Side-chain changes in a minibinder against NAD synthetase

The target was a protein annotated as NAD synthetase from an unclassified Brevundimonas, and the sequence used may represent a single domain.

Target sequence: MTDWIIPPGVSEADLTKFAGFTYLITNLITGRAYVGQKVLKEKKHGKVRHDLWRRYFGSCTELKDDVAALGPDNFRREILTLCKTRPLMNYEETREMFARNVLYARLPDGSRAFYNGHIMNRFRPSKVAA

Starting minibinder, 94 residues: ESPALQRMNRIYFAFKERLKSYKNKELSRKAFRSFRRLNRRSRRDIKRREDGGSSPEVIRRARQKVAKAIRKLMRKNIKKLKKADEDDDDDDDD

Predicted structure:
């Protein structure tokens, strides 16, 4: 199982300073990718957990099926942007999805370039930190 | 071979390797045989269309249909193998 690729100049110890991150997961067999987000602190069974992101492979069913069938070592997981707040993380995820044209982008063989099936969010300036 | 056929080859060998990780070897072999048969038919179909001058749209639709069928079969087999390995962990008498 491959580790997450963390942005230059950031250690795993530094991650506790952030609410979460946006990410890119790439199927190295096909080239198909997924843009998503993951919170770094989760409450599970009454406890706050800071380690759940380490084994995370996204929430997309089709992506998870491919991970199960092809093995996690065939997938690259990259942190794109570390975000101080959840509203910022939602905004950055949406920006990345549009920037990459996730709904319509095609691989050279004509197949879909991304697993993403929708972009749905609503933003106000007062919710997104500068 | 075309990029599409090369990609199908990479998927084939990745799945074959993944099946080795499951404890129930009889089910793993059965899963591989069904997958290999589908892969052979699908490759033959895609190659025939590519070599026979089918339009790019016809080839694209055929590739999409094949990819969907292969993913469906892989998912079905993985579910069975995971369940079988869980059941074998609970049952020492056979």
């Amino acid at each position: 199982m491959t580790d997450w690729i963390i942005p230059p100049g950031v250690s795993e110890a530094d991650l506790t300073k952030f609410a979460g991150f946006t990410y890119l997961i790439t199927n190295l067999i096909t080239g198909r990718a997924y843009v998503g987000q993951k919170v770094l602190k989760e409450k599970k069974h009454g406890k706050v957990r800071h380690d759940l992101w380490r084994r995370y492979f996204g929430s997309c069913t089709e992506l998870k099926d491919d991970v199960a069938a092809l093995g996690p070592d065939n997938f690259r997981r990259e942190i794109l942007t570390l975000c101080k707040t959840r509203p910022l993380m939602n905004y950055e995820e949406t920006r990345e999805m549009f920037a990459r044209n996730v709904l319509y982008a095609r691989l050279p063989d004509g197949s879909r370039a991304f697993y993403n099936g929708h972009i749905m969010n609503r933003f106000r300036p007062s919710k997104v930190a500068a | 071979e075309s990029p599409a056929l090369q990609r199908m080859n990479r998927i084939y060998f990745a799945f074959k390797e993944r099946l080795k990780s499951y404890k129930n070897k009889e089910l793993s072999r059965k899963a591989f045989r069904s997958f290999r048969r589908l892969n052979r038919r699908s490759r033959r179909d895609i190659k025939r269309r590519e070599d026979g001058g089918s339009s790019p749209e016809v080839i694209r639709r055929a590739r999409q249909k094949v990819a969907k069928a292969i993913r469906k079969l892989m998912r079905k087999n993985i579910k069975k193998l995971k369940k079988a390995d869980e059941d074998d962990d609970d049952d020492d008498d056979d």

The site on the target combined a helix bearing acidic Glu62, Asp65 and Asp66, followed by nonpolar Ala68, Ala69 and Leu70, with loops around Ile29, Gly71 and Asp109. The binder faced it with helices 1 and 3.

All structures and effects on binding described here were computed from models, and none was measured. Each variant was made from, and compared with, the best design so far, called the reference.

The first change, R71Y, replaced a helix 3 arginine that formed a salt bridge with target Glu62 while lying near the positive target Arg32. The variant ranked far lower, and no reliable bound arrangement emerged. Pairing with the acid probably mattered more than any repulsion from Arg32, and neutral tyrosine could not supply that charge. The starting design remained the reference.

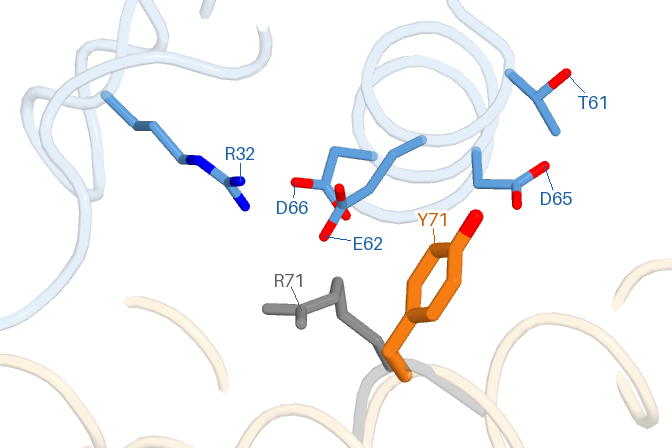
R71Y is overlaid on the earlier pose, with the old side chain gray, the new one orange, and target residues including Arg32, Glu62 and Asp66 blue. Dashes in these pictures mark polar contacts in a single prediction; the description keeps to bonds found in a majority of the models.

In helix 1, R18N changed an arginine that hydrogen-bonded to the backbone of target Ala68 and lay against Ala69 and Gly71. Computed binding went up sharply, making this the reference. Asparagine bonded to the backbones of both Ala68 and Ala69 and touched target Leu70. Binder Ala14 also reached Leu70, and binder Tyr22 bonded to the Ala68 backbone. A short amide can satisfy carbonyls exposed at a helix end, and it may have let its neighbors settle closer.

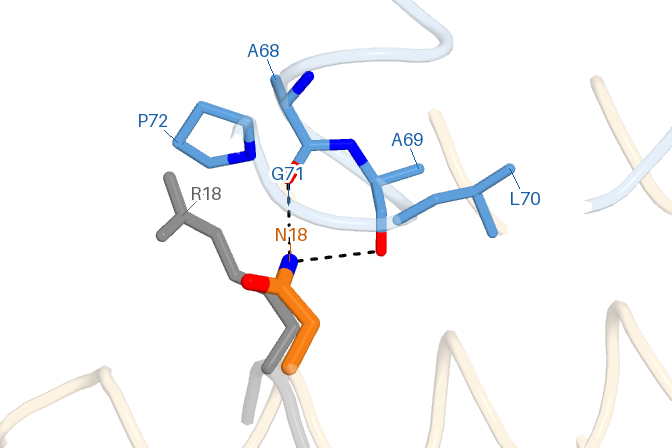
R18N is shown beside target Ala68, Ala69, Leu70 and Gly71.

F15Y/R63Y altered a helix 1 phenylalanine resting on target Ala69 and a helix 3 arginine that only grazed target Asp109. The pair was predicted to improve binding and was carried forward. Tyr15 stayed on Ala69, while Tyr63 and binder Arg60 met Asp109. Binder Gln64 bonded to the backbone of that loop, although helix 1 lost some packing on target Ile29 and Thr30. A better hold on the Asp109 loop may explain the gain, but neither change was tested alone.

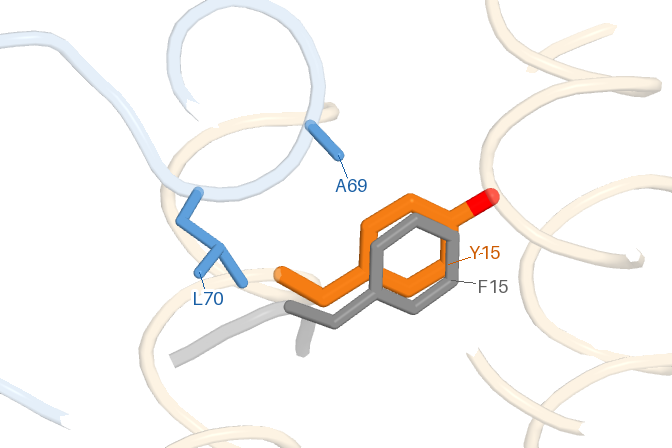
F15Y is shown with target Ala69 and Leu70.

R7V/I78M replaced the helix 1 arginine salt-bridged to target Asp109 and the helix 3 isoleucine covering target Ala68 and Ala69. The ranking hardly moved, so the reference stood. Val7 only brushed target Ile29 and Thr30, and Met78 covered the same alanines. Either the salt bridge was dispensable or the changes offset each other.

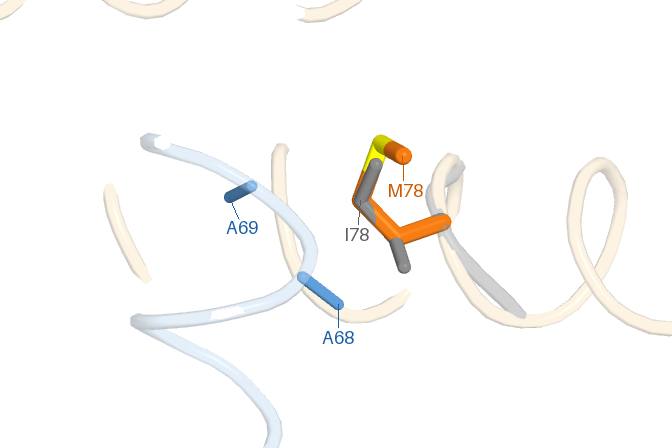
I78M is shown against target Ala68 and Ala69.

N18F exchanged the asparagine bonded to the backbone of target Ala68 and Ala69 for an aromatic residue. Computed binding fell steeply, and asparagine was kept. The ring spread across the target from Ala68 to Pro72 without those bonds, while binder Ala14 and Met74 left target Leu70. In this background, broader packing apparently could not replace the close polar fit.

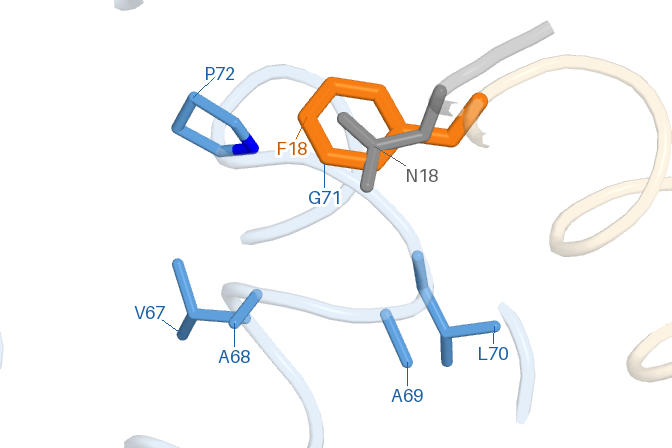
N18F is shown along target Val67 through Pro72.

I78M was then made alone, at the isoleucine lying on target Ala68 and Ala69. Predicted binding was essentially unchanged, as was the reference. Methionine touched both alanines, though binder Arg71 lost its packing against target Glu62. This small nonpolar patch seemed to accept either hydrophobic side chain.

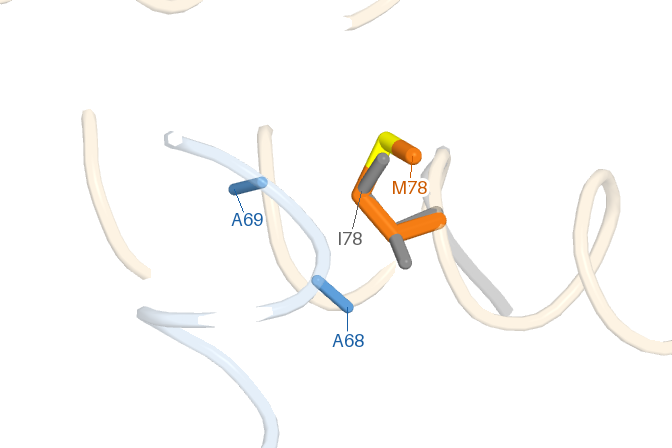
I78M appears beside target Ala68 and Ala69.

A14L enlarged the helix 1 alanine that sat against target Leu70. It was predicted to impair binding severely and was dropped. The binder could not be placed with confidence, so there were no new contacts to interpret. Most likely the surfaces met too closely here to admit leucine.

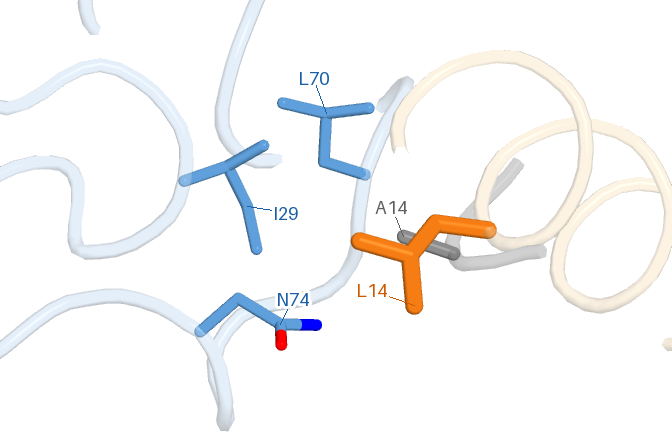
A14L is shown among target Ile29, Leu70 and Asn74.

R10I/Y15L changed two helix 1 residues, an arginine bonded to the backbone of target Ile29 and the tyrosine on target Ala69. This variant ranked far below the reference and was set aside. Ile10 touched Ile29 without a hydrogen bond, and Leu15 lay on Ala69 and Leu70. Binder Tyr22 lost its bond to target Ala68, and binder Tyr63 left target Asp109. The missing hydrogen bonds were a plausible cause, but the damage could not be assigned to either change.

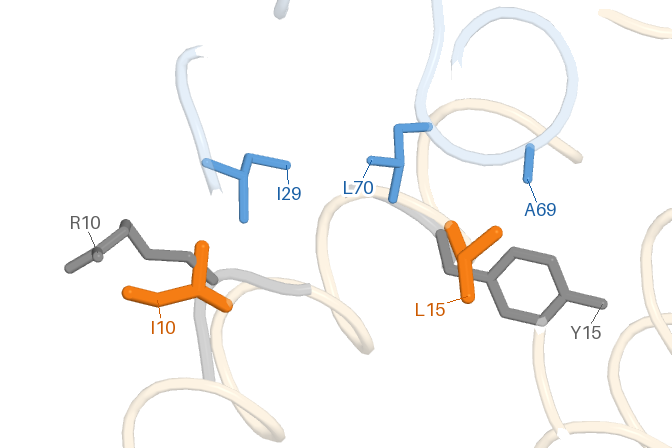
R10I/Y15L is shown with target Ile29, Ala69 and Leu70.

R7Q put a neutral amide in place of the arginine paired with target Asp109. Computed binding held about level, and the change was not adopted. Glutamine bonded to the backbone of target Ile29, which binder Ala14 now also touched. These contacts may have made up for the salt bridge, an interaction often worth little when exposed to water.

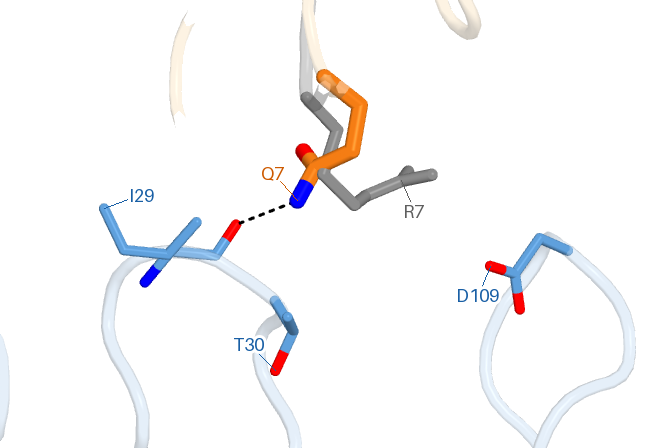
R7Q is shown near target Ile29, Thr30 and Asp109.

With N18W, tryptophan replaced the asparagine bonded to target Ala68 and Ala69. The variant ranked lower, leaving the reference in place. Tryptophan kept a backbone bond to Ala68 and reached target Pro72, but lost the Ala69 bond. Binder Ala14 and Met74 again parted from target Leu70, suggesting that the ring disturbed the surrounding fit.

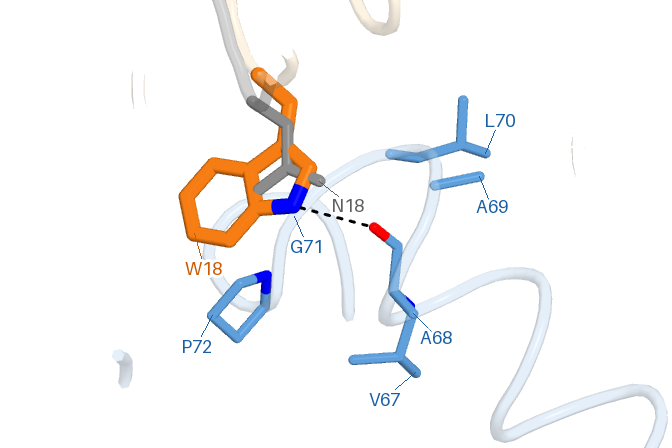
N18W is shown along target Val67 through Pro72.

I78M/D94N combined the change over target Ala68 and Ala69 with one at the binder's terminal aspartate, which had no lasting target contact. It ranked about level with the reference and was not kept. Met78 covered the alanines as before, and Asn94 found no steady partner, probably explaining the indifference. Binder Ala14 lost contact with target Leu70 at no evident cost.

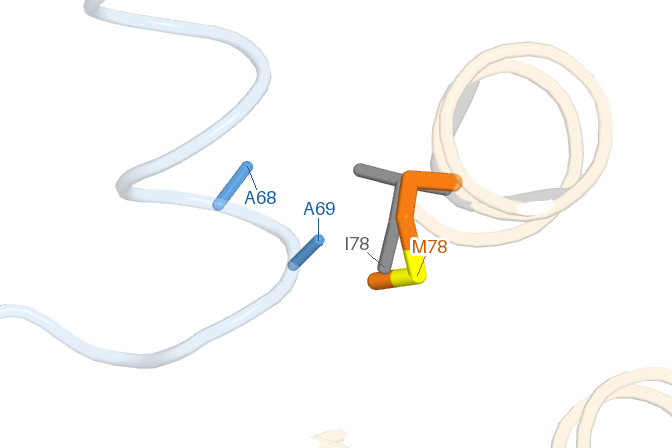
I78M is drawn with target Ala68 and Ala69.

R71L substituted leucine for the arginine that, in this reference, formed salt bridges with target Glu62 and Asp66. Computed binding went down sharply, and arginine stayed. As with tyrosine, no dependable pose was found. Both results suggested that this acidic patch called for a positive charge.

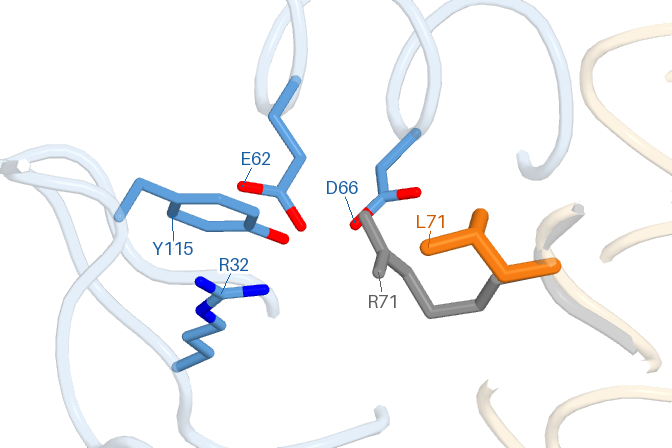
R71L is overlaid on the earlier pose near target Arg32, Glu62, Asp66 and Tyr115.

I11V/R71L replaced that same salt-bridging arginine and shortened a helix 1 isoleucine resting on target Ile29. The pair was predicted to impair binding greatly and was discarded. Val11 scarcely reached the target, and Leu71 only skimmed target Asp66. Binder Arg75 took up contacts with Glu62 and Asp66 but came near target Arg32, and apparently could not stand in for Arg71. Since R71L was so costly alone, the effect of I11V remained unclear.

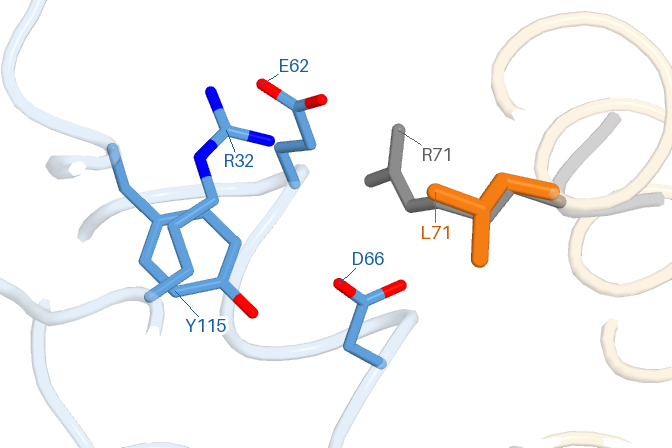
R71L is shown with target Arg32, Glu62, Asp66 and Tyr115.

R7V, now on its own, removed the arginine that paired with target Asp109. The variant ranked higher and became the reference. Valine lay against Asp109, binder Pro3 met target Pro108 and Asp109, and binder Ile11 regained target Thr30, while binder Arg60 and Gln64 released the Asp109 loop. The compact side chain may have let the start of helix 1 approach that loop. The contacts did not explain why this benefit was absent alongside the otherwise neutral I78M.

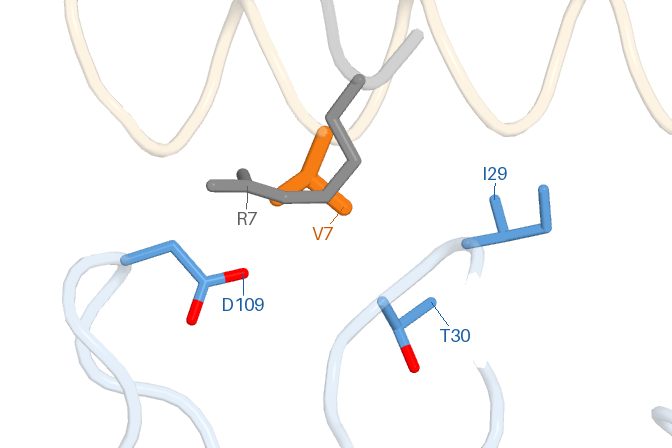
R7V is shown near target Ile29, Thr30 and Asp109.

N18R restored the original arginine where asparagine bonded to target Ala68 and Ala69. Computed binding dropped a long way, so Asn18 was retained. Arginine made both backbone bonds but no longer packed against Ala69. Binder Tyr22 lost its bond to Ala68, and binder Ala14 left target Leu70. Hydrogen bonding from this position was evidently insufficient, and the side chain's fit probably mattered too.

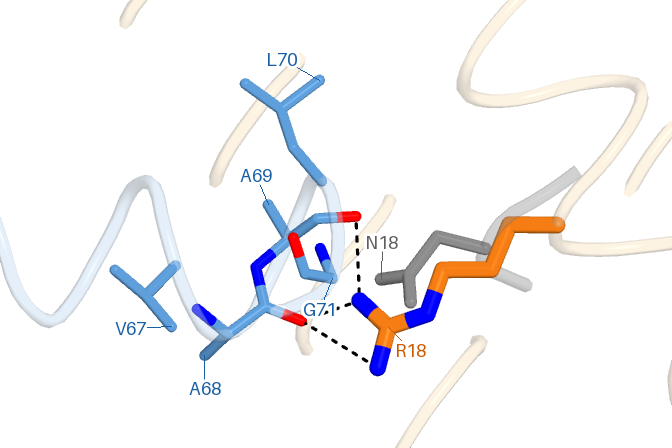
N18R is shown along target Val67 through Gly71.

N18F was repeated with Val7 present, again replacing the asparagine bonded to target Ala68 and Ala69. This time the ranking was about the same, and the reference held. Phenylalanine once more traded the backbone bonds for packing from Ala68 to Pro72, while binder Ala14 lost target Leu70 and binder Met74 lost target Ala69. These contacts did not clearly explain the milder result, which cautioned against assuming that an effect transfers between backgrounds.

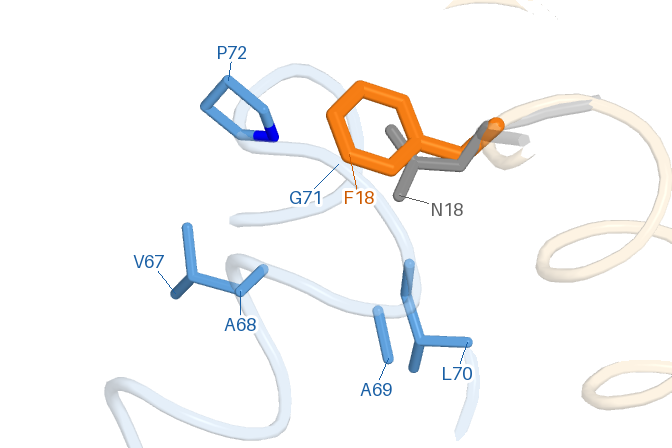
N18F appears beside target Val67 through Pro72.

The best design carried R7V/F15Y/R18N/R63Y. It ranked far higher than the start, and its interface was predicted with confidence.

Final sequence: ESPALQVMNRIYFAYKENLKSYKNKELSRKAFRSFRRLNRRSRRDIKRREDGGSSPEVIRRAYQKVAKAIRKLMRKNIKKLKKADEDDDDDDDD

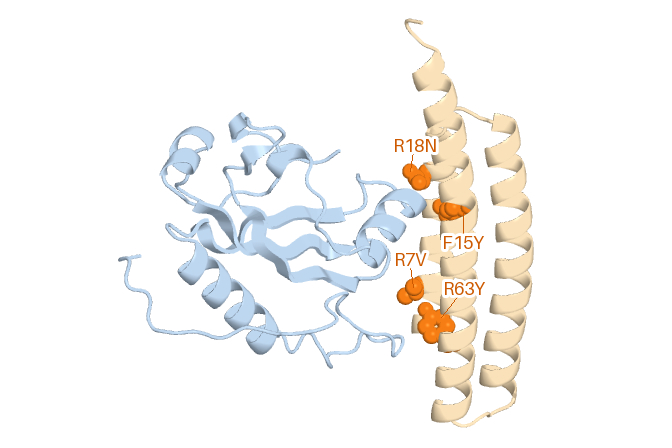
The whole final complex is shown with the target pale blue, the binder pale orange, and side chains that differ from the start as orange spheres.

The predictions favored a binder fitted closely around the end of the target helix. Binder Asn18 and Tyr22 bonded to its backbone, while binder Tyr15, Met74 and Ile78 covered its alanines, with methionine equally acceptable at 78. Binder position 14 favored a small residue, and position 71 a positive arginine facing target Glu62. At the target loops, the favored binder set compact Val7 and aromatic Tyr63 against Asp109 and bonded Arg10 to the Ile29 backbone, although positions 10, 15 and 63 were changed only in pairs. The changes to avoid, by these predictions, were added bulk at 14, an uncharged replacement at 71, and long or aromatic side chains at 18, which at best matched asparagine.